# Substitutions in a nanobody against an archaeal PadR regulator

The starting design was a 120-residue nanobody (VHH) with no well-defined position on its target, a PadR family transcriptional regulator from Candidatus Bathyarchaeota archaeon. All structures and binding effects here came from computation, not measurement.

Target sequence: MSGEERLVKATIRGLSRAIILWLLLGEGMSGYKLTKEMRRITGQPYTPGVIYPLLYELEEKRLIIGEWMQKGRRKLKHYSITDEGRKVLNNIRGALEKPIKDLLMDLIE

Starting binder: QVQLVESGGGLVQAGGSLRLSCAASGSISSILFMGWYRQAPGKQREVVATSWRVGILLYADSVKGRFTISRDNDKNTVDLQMNNLKPEDTADYYCRAFNYDGGGNPLDYWGQGTQVTVSS

Modelled complex:
């Protein structure tokens, strides 16, 4: 991976925690489903090695709750957003609101 | 305050189709996401499909390929086209809208529900 590709990847990964919280607003998900949806939504090559450390951090900060659920013969860890997670996501939304939003819109156009 | 009114439920034979509609009392263009959820007797409420403001659509695995969610910001509606219905789709279907208010508080709105019965 080139240094340029590494910088682009790091820039997009800086948003990963917010995107995870955002997706969990609508429904709880397993780490596997989160990895798939993150790939699909962002177009970036998210792997379990990238996603699970983020889930651990968010769970440690009590922004999400992981619960083991029986699925067939296997247990599956299912993550859901907490009230604190919804508040933190709103704080992130506020921090990105003007001028960061306008700057990014100007850059992408 | 957003009010949500569901319509379009009813009785249908297996393999048939129904279209559910959720009418919002105000503009939905700024609402973060809207979606359809369902609850069968004796089961927990589950997500069916969500439509996010940025154009992202999410579906439960059990309905992918059969159901289509659509948002119409001009009519302030969120519809669920349900094709190839199966008896296990029998449930009360609820519309949901989620946003934040100006102070950053979560606002979570639910409709009253519309019943779908799929007979074999």
């Amino acid at each position: 991976m080139s240094g340029e590709e590494r910088l682009v990847k790091a820039t997009i990964r800086g948003l990963s925690r917010a995107i995870i919280l955002w997706l969990l607003l609508g429904e709880g998900m397993s780490g596997y489903k989160l990895t798939k949806e993150m790939r699909r939504i962002t177009g970036q090559p998210y792997t379990p090695g990238v996603i699970y450390p983020l889930l651990y951090e968010l769970e440690e900060k009590r922004l999400i709750i992981g619960e083991w659920m029986q699925k067939g013969r296997r247990k599956l860890k299912h993550y859901s957003i907490t009230d604190e997670g919804r508040k933190v996501l709103n704080n992130i939304r506020g921090a990105l609101e003007k001028p960061i939003k306008d700057l990014l819109m100007d850059l992408i156009e | 305050q957003v009010q949500l009114v569901e319509s379009g439920g009813g009785l249908v034979q297996a393999g048939g189709s129904l279209r559910l509609s959720c009418a919002a009392s105000g503009s939905i263009s700024s609402i973060l996401f809207m979606g359809w959820y369902r609850q069968a007797p004796g089961k927990q409420r589950e997500v069916v499909a969500t439509s996010w403001r940025v154009g992202i659509l999410l579906y439960a695995d059990s309905v992918k390929g059969r159901f289509t969610i659509s948002r119409d910001n001009d009519k302030n509606t969120v519809d669920l086209q349900m094709n190839n219905l199966k008896p296990e789709d029998t449930a009360d279907y609820y519309c949901r809208a989620f946003n934040y208010d100006g102070g950053g508080n979560p606002l979570d709105y639910w409709g009253q529900g519309t019943q779908v019965t799929v007979s074999s």

Residues are numbered sequentially along each chain, not by an antibody scheme. Each candidate carried substitutions in the template, the best binder up to that point.

## 1. Y100F+P106G

Both substitutions fell in CDR3, where neither original residue had dependable contacts. With Y100F+P106G in place, the modelled binder appeared to underperform the template. Its placement stayed uncertain, so no contact explained the cost of removing the hydroxyl and the rigid proline.

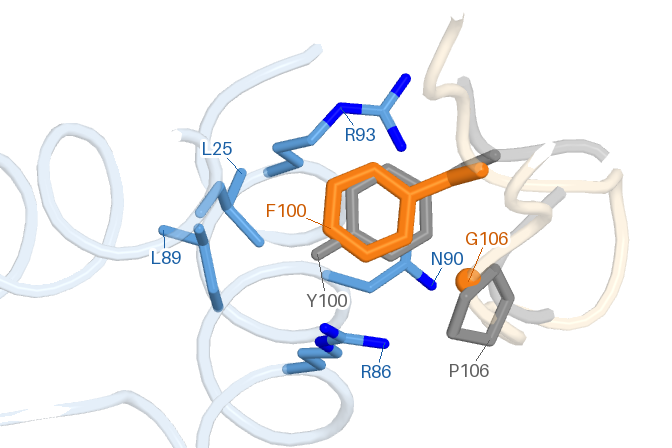
Y100F+P106G near target L25, R86, L89, N90 and R93, with old side chains gray, new ones orange and target residues blue. Throughout, dashed lines are the polar contacts of just the one model drawn; the discussion ignores those that don't recur across predictions.

## 2. V54L+L58D+Y100F

This candidate enlarged V54 and put a charge at position 58, both in CDR2, and again removed the Y100 hydroxyl. The old contacts were unknown. It likely ranked below the template in predicted binding. No clear binding mode emerged, and Y100F, though common to both setbacks, had not been tested alone.

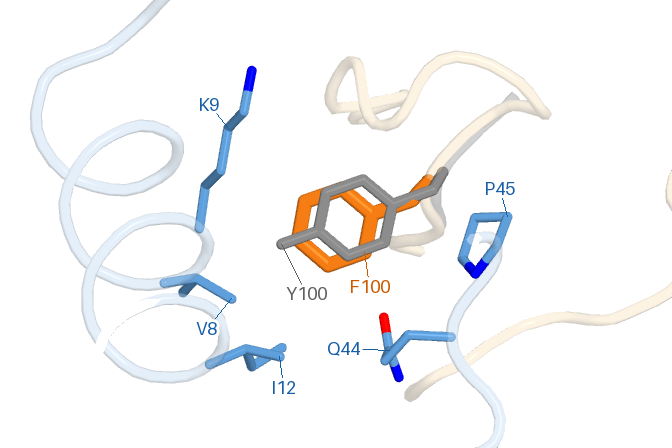
Y100F near target V8, K9, I12, Q44 and P45, with the old binder overlaid on the new pose.

## 3. Y100W+G103N

In CDR3, Y100 received a larger ring and G103 an amide side chain; neither had assignable contacts before. If these substitutions were made, the prediction ran, the nanobody would bind better. This became the template.

The binder now had a defined position. Its W100 lay against target L25, R86, L89, N90 and R93, while its N103 only grazed N90. The broad indole plausibly covered the leucines and the nonpolar stems of the arginines, though the two substitutions were not separated.

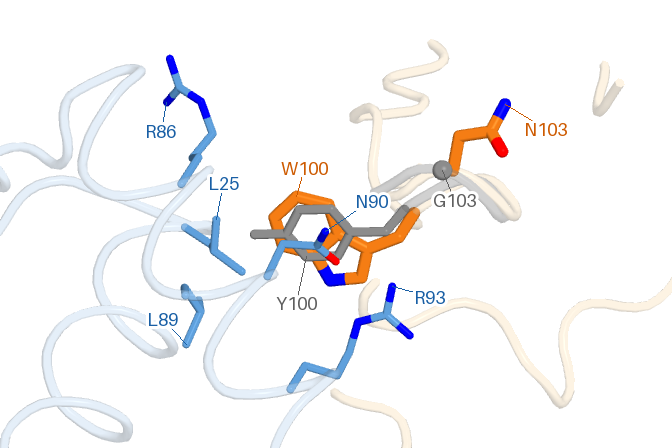
Y100W+G103N beside target L25, R86, L89, N90 and R93.

## 4. L57F+Y59G

CDR2 residues L57 and Y59 had hydrogen-bonded through their backbones to target R40 and K33, respectively. L57F+Y59G was flagged as probably far looser than the template in the model. The binder could no longer be placed reliably. Backbone bonds need no particular side chain, but a flexible glycine may have unsettled the strand presenting them.

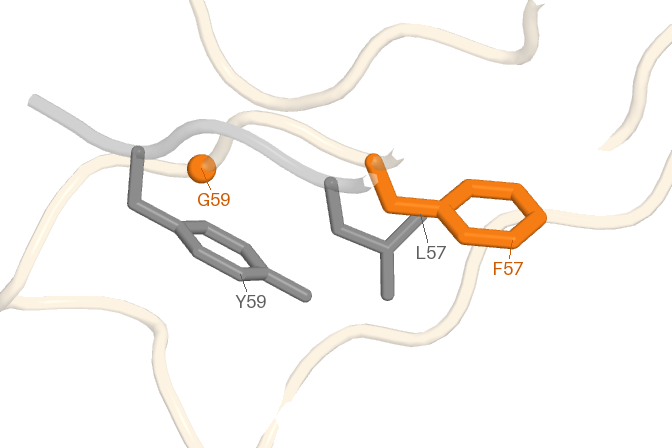
L57F+Y59G, with no target residue close enough to draw.

## 5. Y59W+G104E

Binder Y59 had made its backbone bond to target K33, and G104 in CDR3 had brushed target N90 and R93. Per the model, Y59W+G104E probably lowered affinity sharply. No dependable contacts remained. Glutamate might have paired with R93, but perhaps the loop needed glycine's small size, or tryptophan fitted poorly at 59.

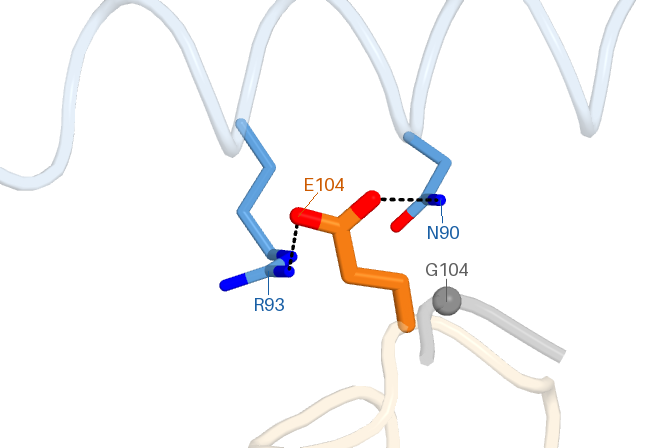
G104E beside target N90 and R93.

## 6. Y59G+R96Q+D101E

Along with Y59, the partner of target K33, two CDR3 residues changed: R96 had lightly touched target L25 and G26, and D101 target R93. Adding the three substitutions was expected to make binding much weaker. The complex became ill-defined. Removing the Y59 ring was again a suspect, as was losing the R96 charge.

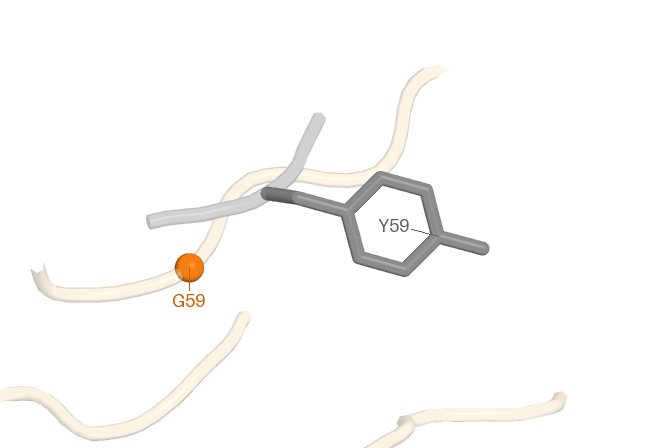
Y59G, with no target residue within drawing range.

## 7. I56T+L58T

In CDR2, I56 had rested against target W22 and I41, and L58 against target E37. With both threonines in place, the modelled binder appeared to fall far short of the template. It lost its defined position, possibly because the smaller, more polar side chains covered this largely nonpolar surface poorly.

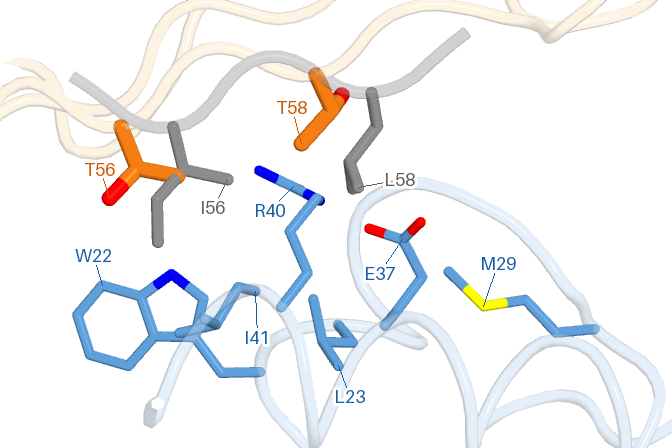
I56T+L58T among target W22, L23, M29, E37, R40 and I41.

## 8. Y59D+N103A

The binder's Y59 backbone had bonded to target K33, while its N103 had skimmed target N90. With Y59D+N103A, it likely ranked below the template in predicted affinity. An aspartate near a lysine could form a salt bridge, but the structure was too uncertain to support one.

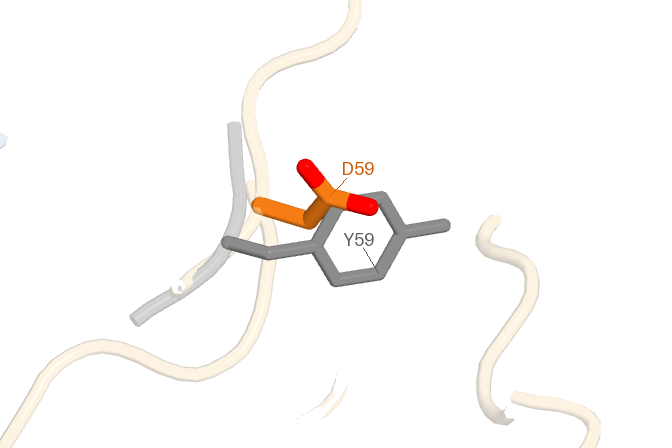
Y59D, with no target residue near enough to show.

## 9. W52F+W100Y

W52 in CDR2 had contacted target W22 and G26, and binder W100 had covered target L25, R86, L89, N90 and R93. If both rings were made smaller, the nanobody was predicted to bind about equally well. The template was kept.

Binder F52 met target W22 and L23. Y100 lay against target R86, N90 and R93 and hydrogen-bonded to the R86 backbone, while binder F98 and P106 also reached R86. These gains may have offset the lost contacts with target L25 and L89.

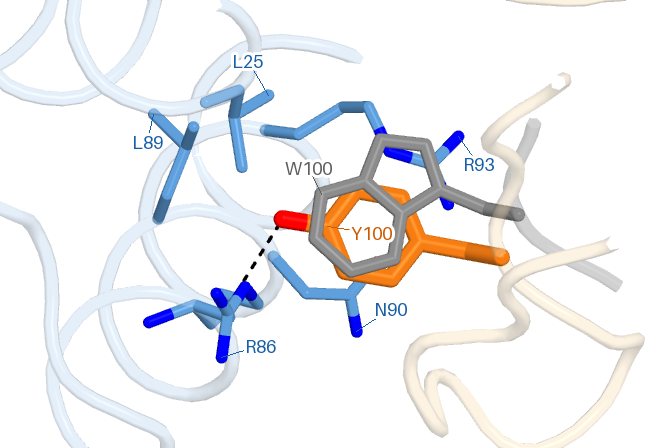
W100Y beside target L25, R86, L89, N90 and R93.

## 10. L32T+V54Y

L32 in CDR1 had just reached target W22 and L25, and V54 in CDR2 had leaned on W22. The pair was flagged as probably looser in computed binding. Placement became unreliable; a polar threonine or a bulky tyrosine may have spoiled the fit around the target's indole.

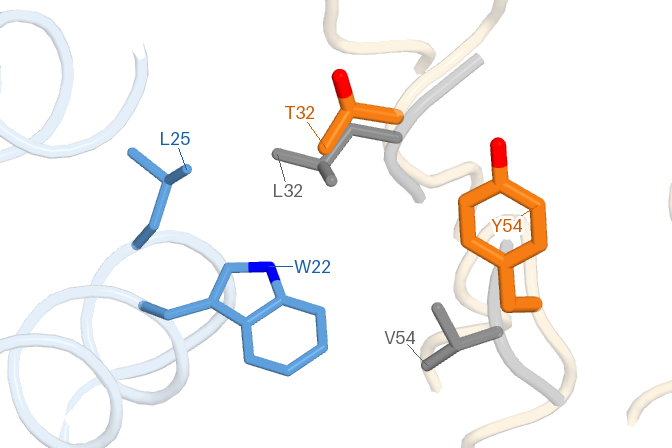
L32T+V54Y beside target W22 and L25.

## 11. F33Y+D101Y

F33 in CDR1 had sat against target L25 and G26, and binder D101 had grazed target R93. Per the model, the two tyrosines probably lowered affinity greatly. No trustworthy structure showed whether the added hydroxyl at 33 or the exchange of charge for bulk at 101 mattered more.

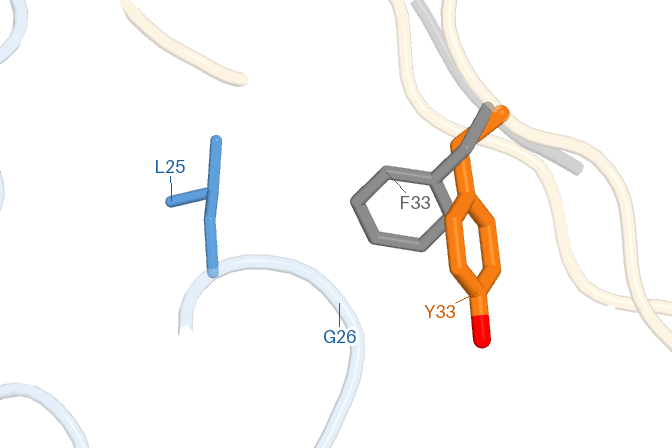
F33Y beside target L25 and G26.

## 12. I56R+W100Y+N103D

Binder I56 had touched target W22 and I41, W100 had covered target L25 and the R86–R93 helix face, and N103 had brushed target N90. Adding these substitutions was expected to weaken binding greatly. The contacts became unreadable. Since Y100 had been tolerated in candidate 9, the new charges seemed likelier causes, particularly arginine at a nonpolar site.

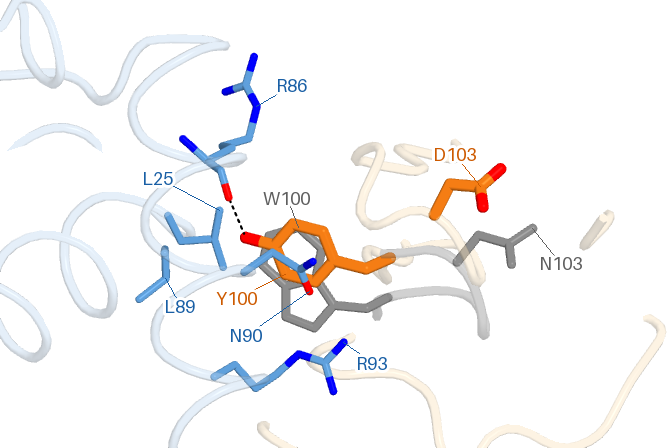
W100Y+N103D near target L25, R86, L89, N90 and R93.

## 13. F33W+I56M+N103Y

All three CDRs changed. F33 had contacted target L25 and G26, I56 target W22 and I41, and N103, faintly, target N90. With these substitutions in place, the modelled binder appeared to underperform the template by a wide margin. It had no settled position, so crowding by the larger rings or loss of isoleucine's branched shape remained guesses.

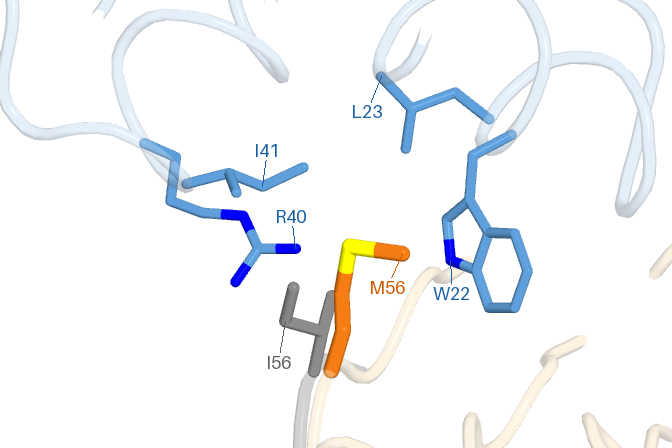
I56M among target W22, L23, R40 and I41.

## 14. F33R+L58I+F98Y

Binder F33 had lain against target L25 and G26, L58 against target E37, and F98 in CDR3 against target L25. With F33R+L58I+F98Y, the binder likely ranked above the template in predicted affinity, and all three were carried forward.

R33 lay along target W22 and hydrogen-bonded to its backbone. I58 kept the E37 contact, and Y98 covered both L25 and G26. Framework Y37 traded its bond to the target G26 backbone for a hydrogen bond and packing with target E27. Binder W52 gained target L23, while V54 lost target W22 and W100 lost target R86.

Arginine's long stem and hydrogen-bonding tip plausibly suited a site offering both a ring and a backbone carbonyl, but no substitution could be credited alone.

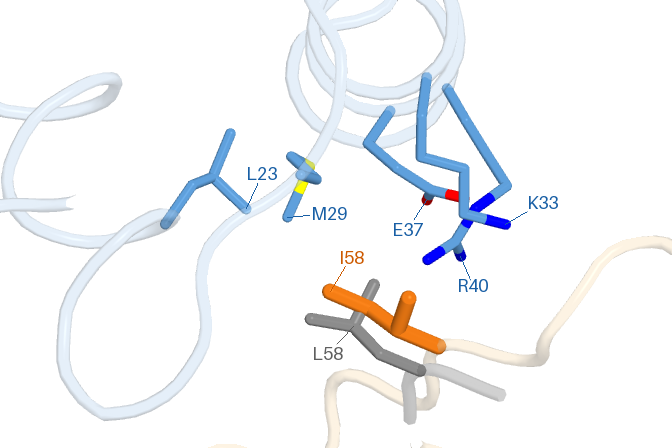
L58I among target L23, M29, K33, E37 and R40.

## 15. W52F+L57T

In CDR2, W52 had been touching target W22 and L23, and the L57 backbone had bonded to target R40. If W52F+L57T was made, binding was predicted to improve. This candidate became the template.

F52 retained the L23 contact, T57 kept the backbone bond, and binder P106 reached target R86. A smaller ring may have fitted better, and threonine generally favors extended strands, but the modest contact changes did not clearly explain the gain.

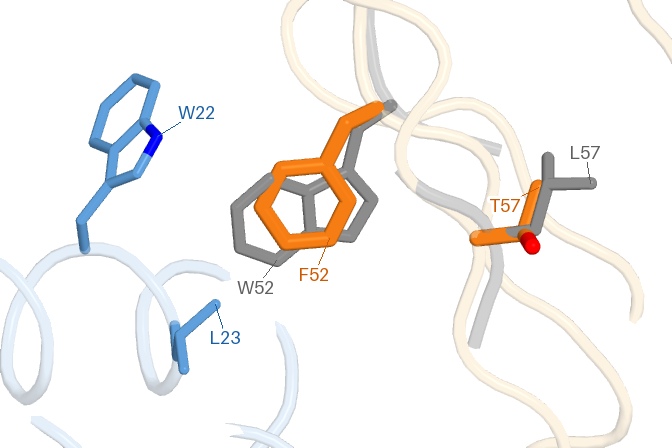
W52F+L57T with target W22 and L23.

## 16. Y98I+W100Y

Binder Y98 had covered target L25 and G26, while W100 had spanned target W22, L25, L89, N90 and R93. The pair was flagged as probably much looser in the model. The binding mode became uncertain. Tyrosine at 100 had been tolerated in candidate 9 with a ring at 98, so shrinking both residues may have left too little surface against L25.

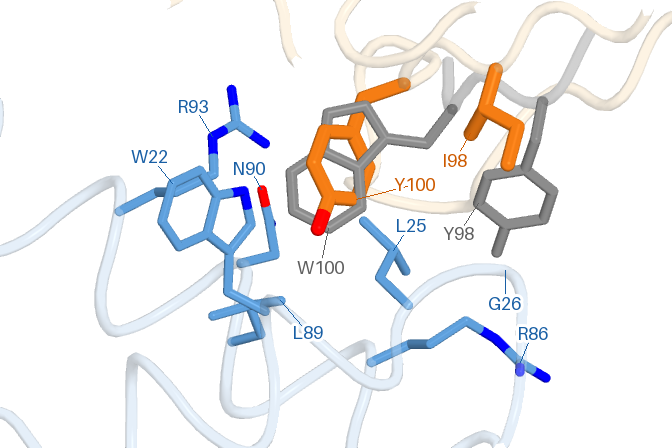
Y98I+W100Y among target W22, L25, G26, R86, L89, N90 and R93.

## 17. L32W+T57E+W100E

Binder L32 had rested on target W22, the T57 backbone had bonded to target R40, and W100 had bridged target W22 and L25 to L89, N90 and R93. Per the model, these substitutions probably cut affinity steeply.

W32 contacted target L25 and E57 kept the backbone bond, but E100 only grazed target L25 and R86. Binder N103 also lost its backbone bond to target N90. Losing the indole's broad packing was the likeliest cause, and the nearby arginines apparently offered glutamate little compensation.

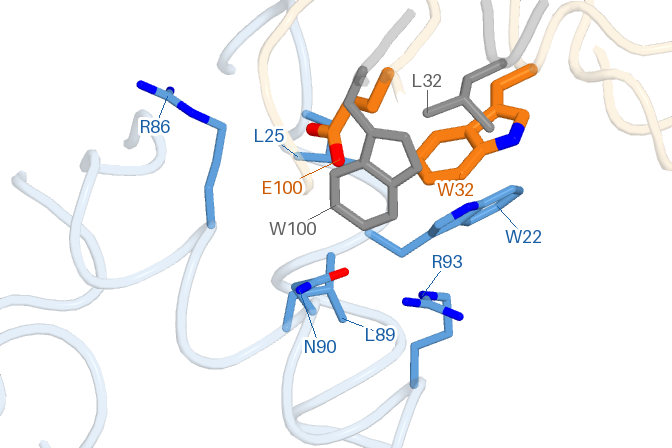
L32W+W100E among target W22, L25, R86, L89, N90 and R93.

## 18. R33F+N103L

Binder R33 had engaged target W22 by packing and a hydrogen bond, and the N103 backbone had bonded to target N90. Adding R33F+N103L was expected to make binding far weaker.

F33 returned to target L25 and G26, and L103 merely brushed N90. Binder Y37 swung from target E27 back to the G26 backbone and Y98 lost G26, although I56 regained target W22. The lost hydrogen bonds plausibly outweighed the new packing.

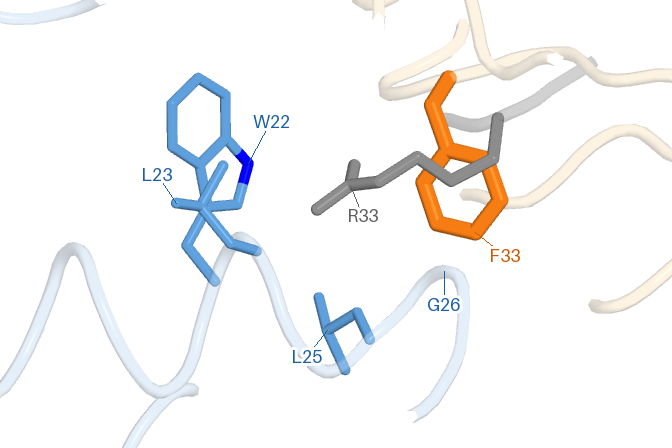
R33F beside target W22, L23, L25 and G26.

## 19. R33L+Y98W

Binder R33 had been bonded to the target W22 backbone, with Y98 over target L25 and G26. With R33L+Y98W in place, the modelled binder appeared to underperform the template.

L33 contacted G26, and W98 kept only L25. Binder Y37 again left target E27 for the G26 backbone, and I58 shifted from target E37 to M29. Both nonpolar replacements at 33 thus coincided with the same Y37 rearrangement, suggesting that arginine supported the E27 contact indirectly.

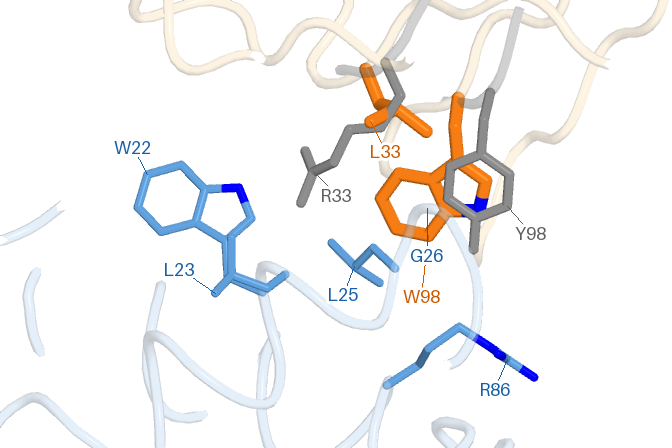
R33L+Y98W among target W22, L23, L25, G26 and R86.

## The resulting design and the target's preferences

Candidate 15 was the best overall, carrying F33R+W52F+L57T+L58I+F98Y+Y100W+G103N. Its predicted binding was far better than that of the starting design, and its interface was modelled with moderate confidence.

Final binder: QVQLVESGGGLVQAGGSLRLSCAASGSISSILRMGWYRQAPGKQREVVATSFRVGITIYADSVKGRFTISRDNDKNTVDLQMNNLKPEDTADYYCRAYNWDGNGNPLDYWGQGTQVTVSS

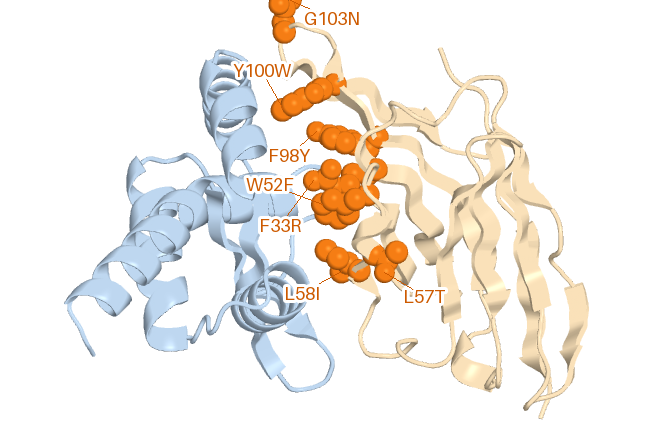
The whole final complex, with the target pale blue, the binder pale orange and side chains that differ from the start as orange spheres.

Because substitutions always came in groups, the preference at each position was an inference. At the center of the interface, the predictions favored a large aromatic at binder position 100, with tryptophan spanning target W22, L25, L89, N90 and R93, and tyrosine at 98 over target L25 and G26. At 33 they favored arginine, bonded to the target W22 backbone and accompanied by the bond from framework Y37 to target E27.

Around this core, the favored design set nonpolar binder side chains against the target: L32 on W22, V47 on E27, F52 on L23, I56 on I41, I58 on E37 and I41, and P106 on R86. The backbones of binder T57, Y59 and N103 bonded to target R40, K33 and N90, respectively, and binder R96 bonded to the target G26 backbone. Framework D61 formed salt bridges with target K33 and K36, while binder K64 near K36 remained an untested source of repulsion.

The predictions disfavored candidates that replaced Y59, made 56 or 58 polar or charged, exchanged R33 for a nonpolar residue, or removed the ring at 98 or 100. They favored broad aromatic and aliphatic coverage of the target's helices, with polar groups placed where a partner was within reach.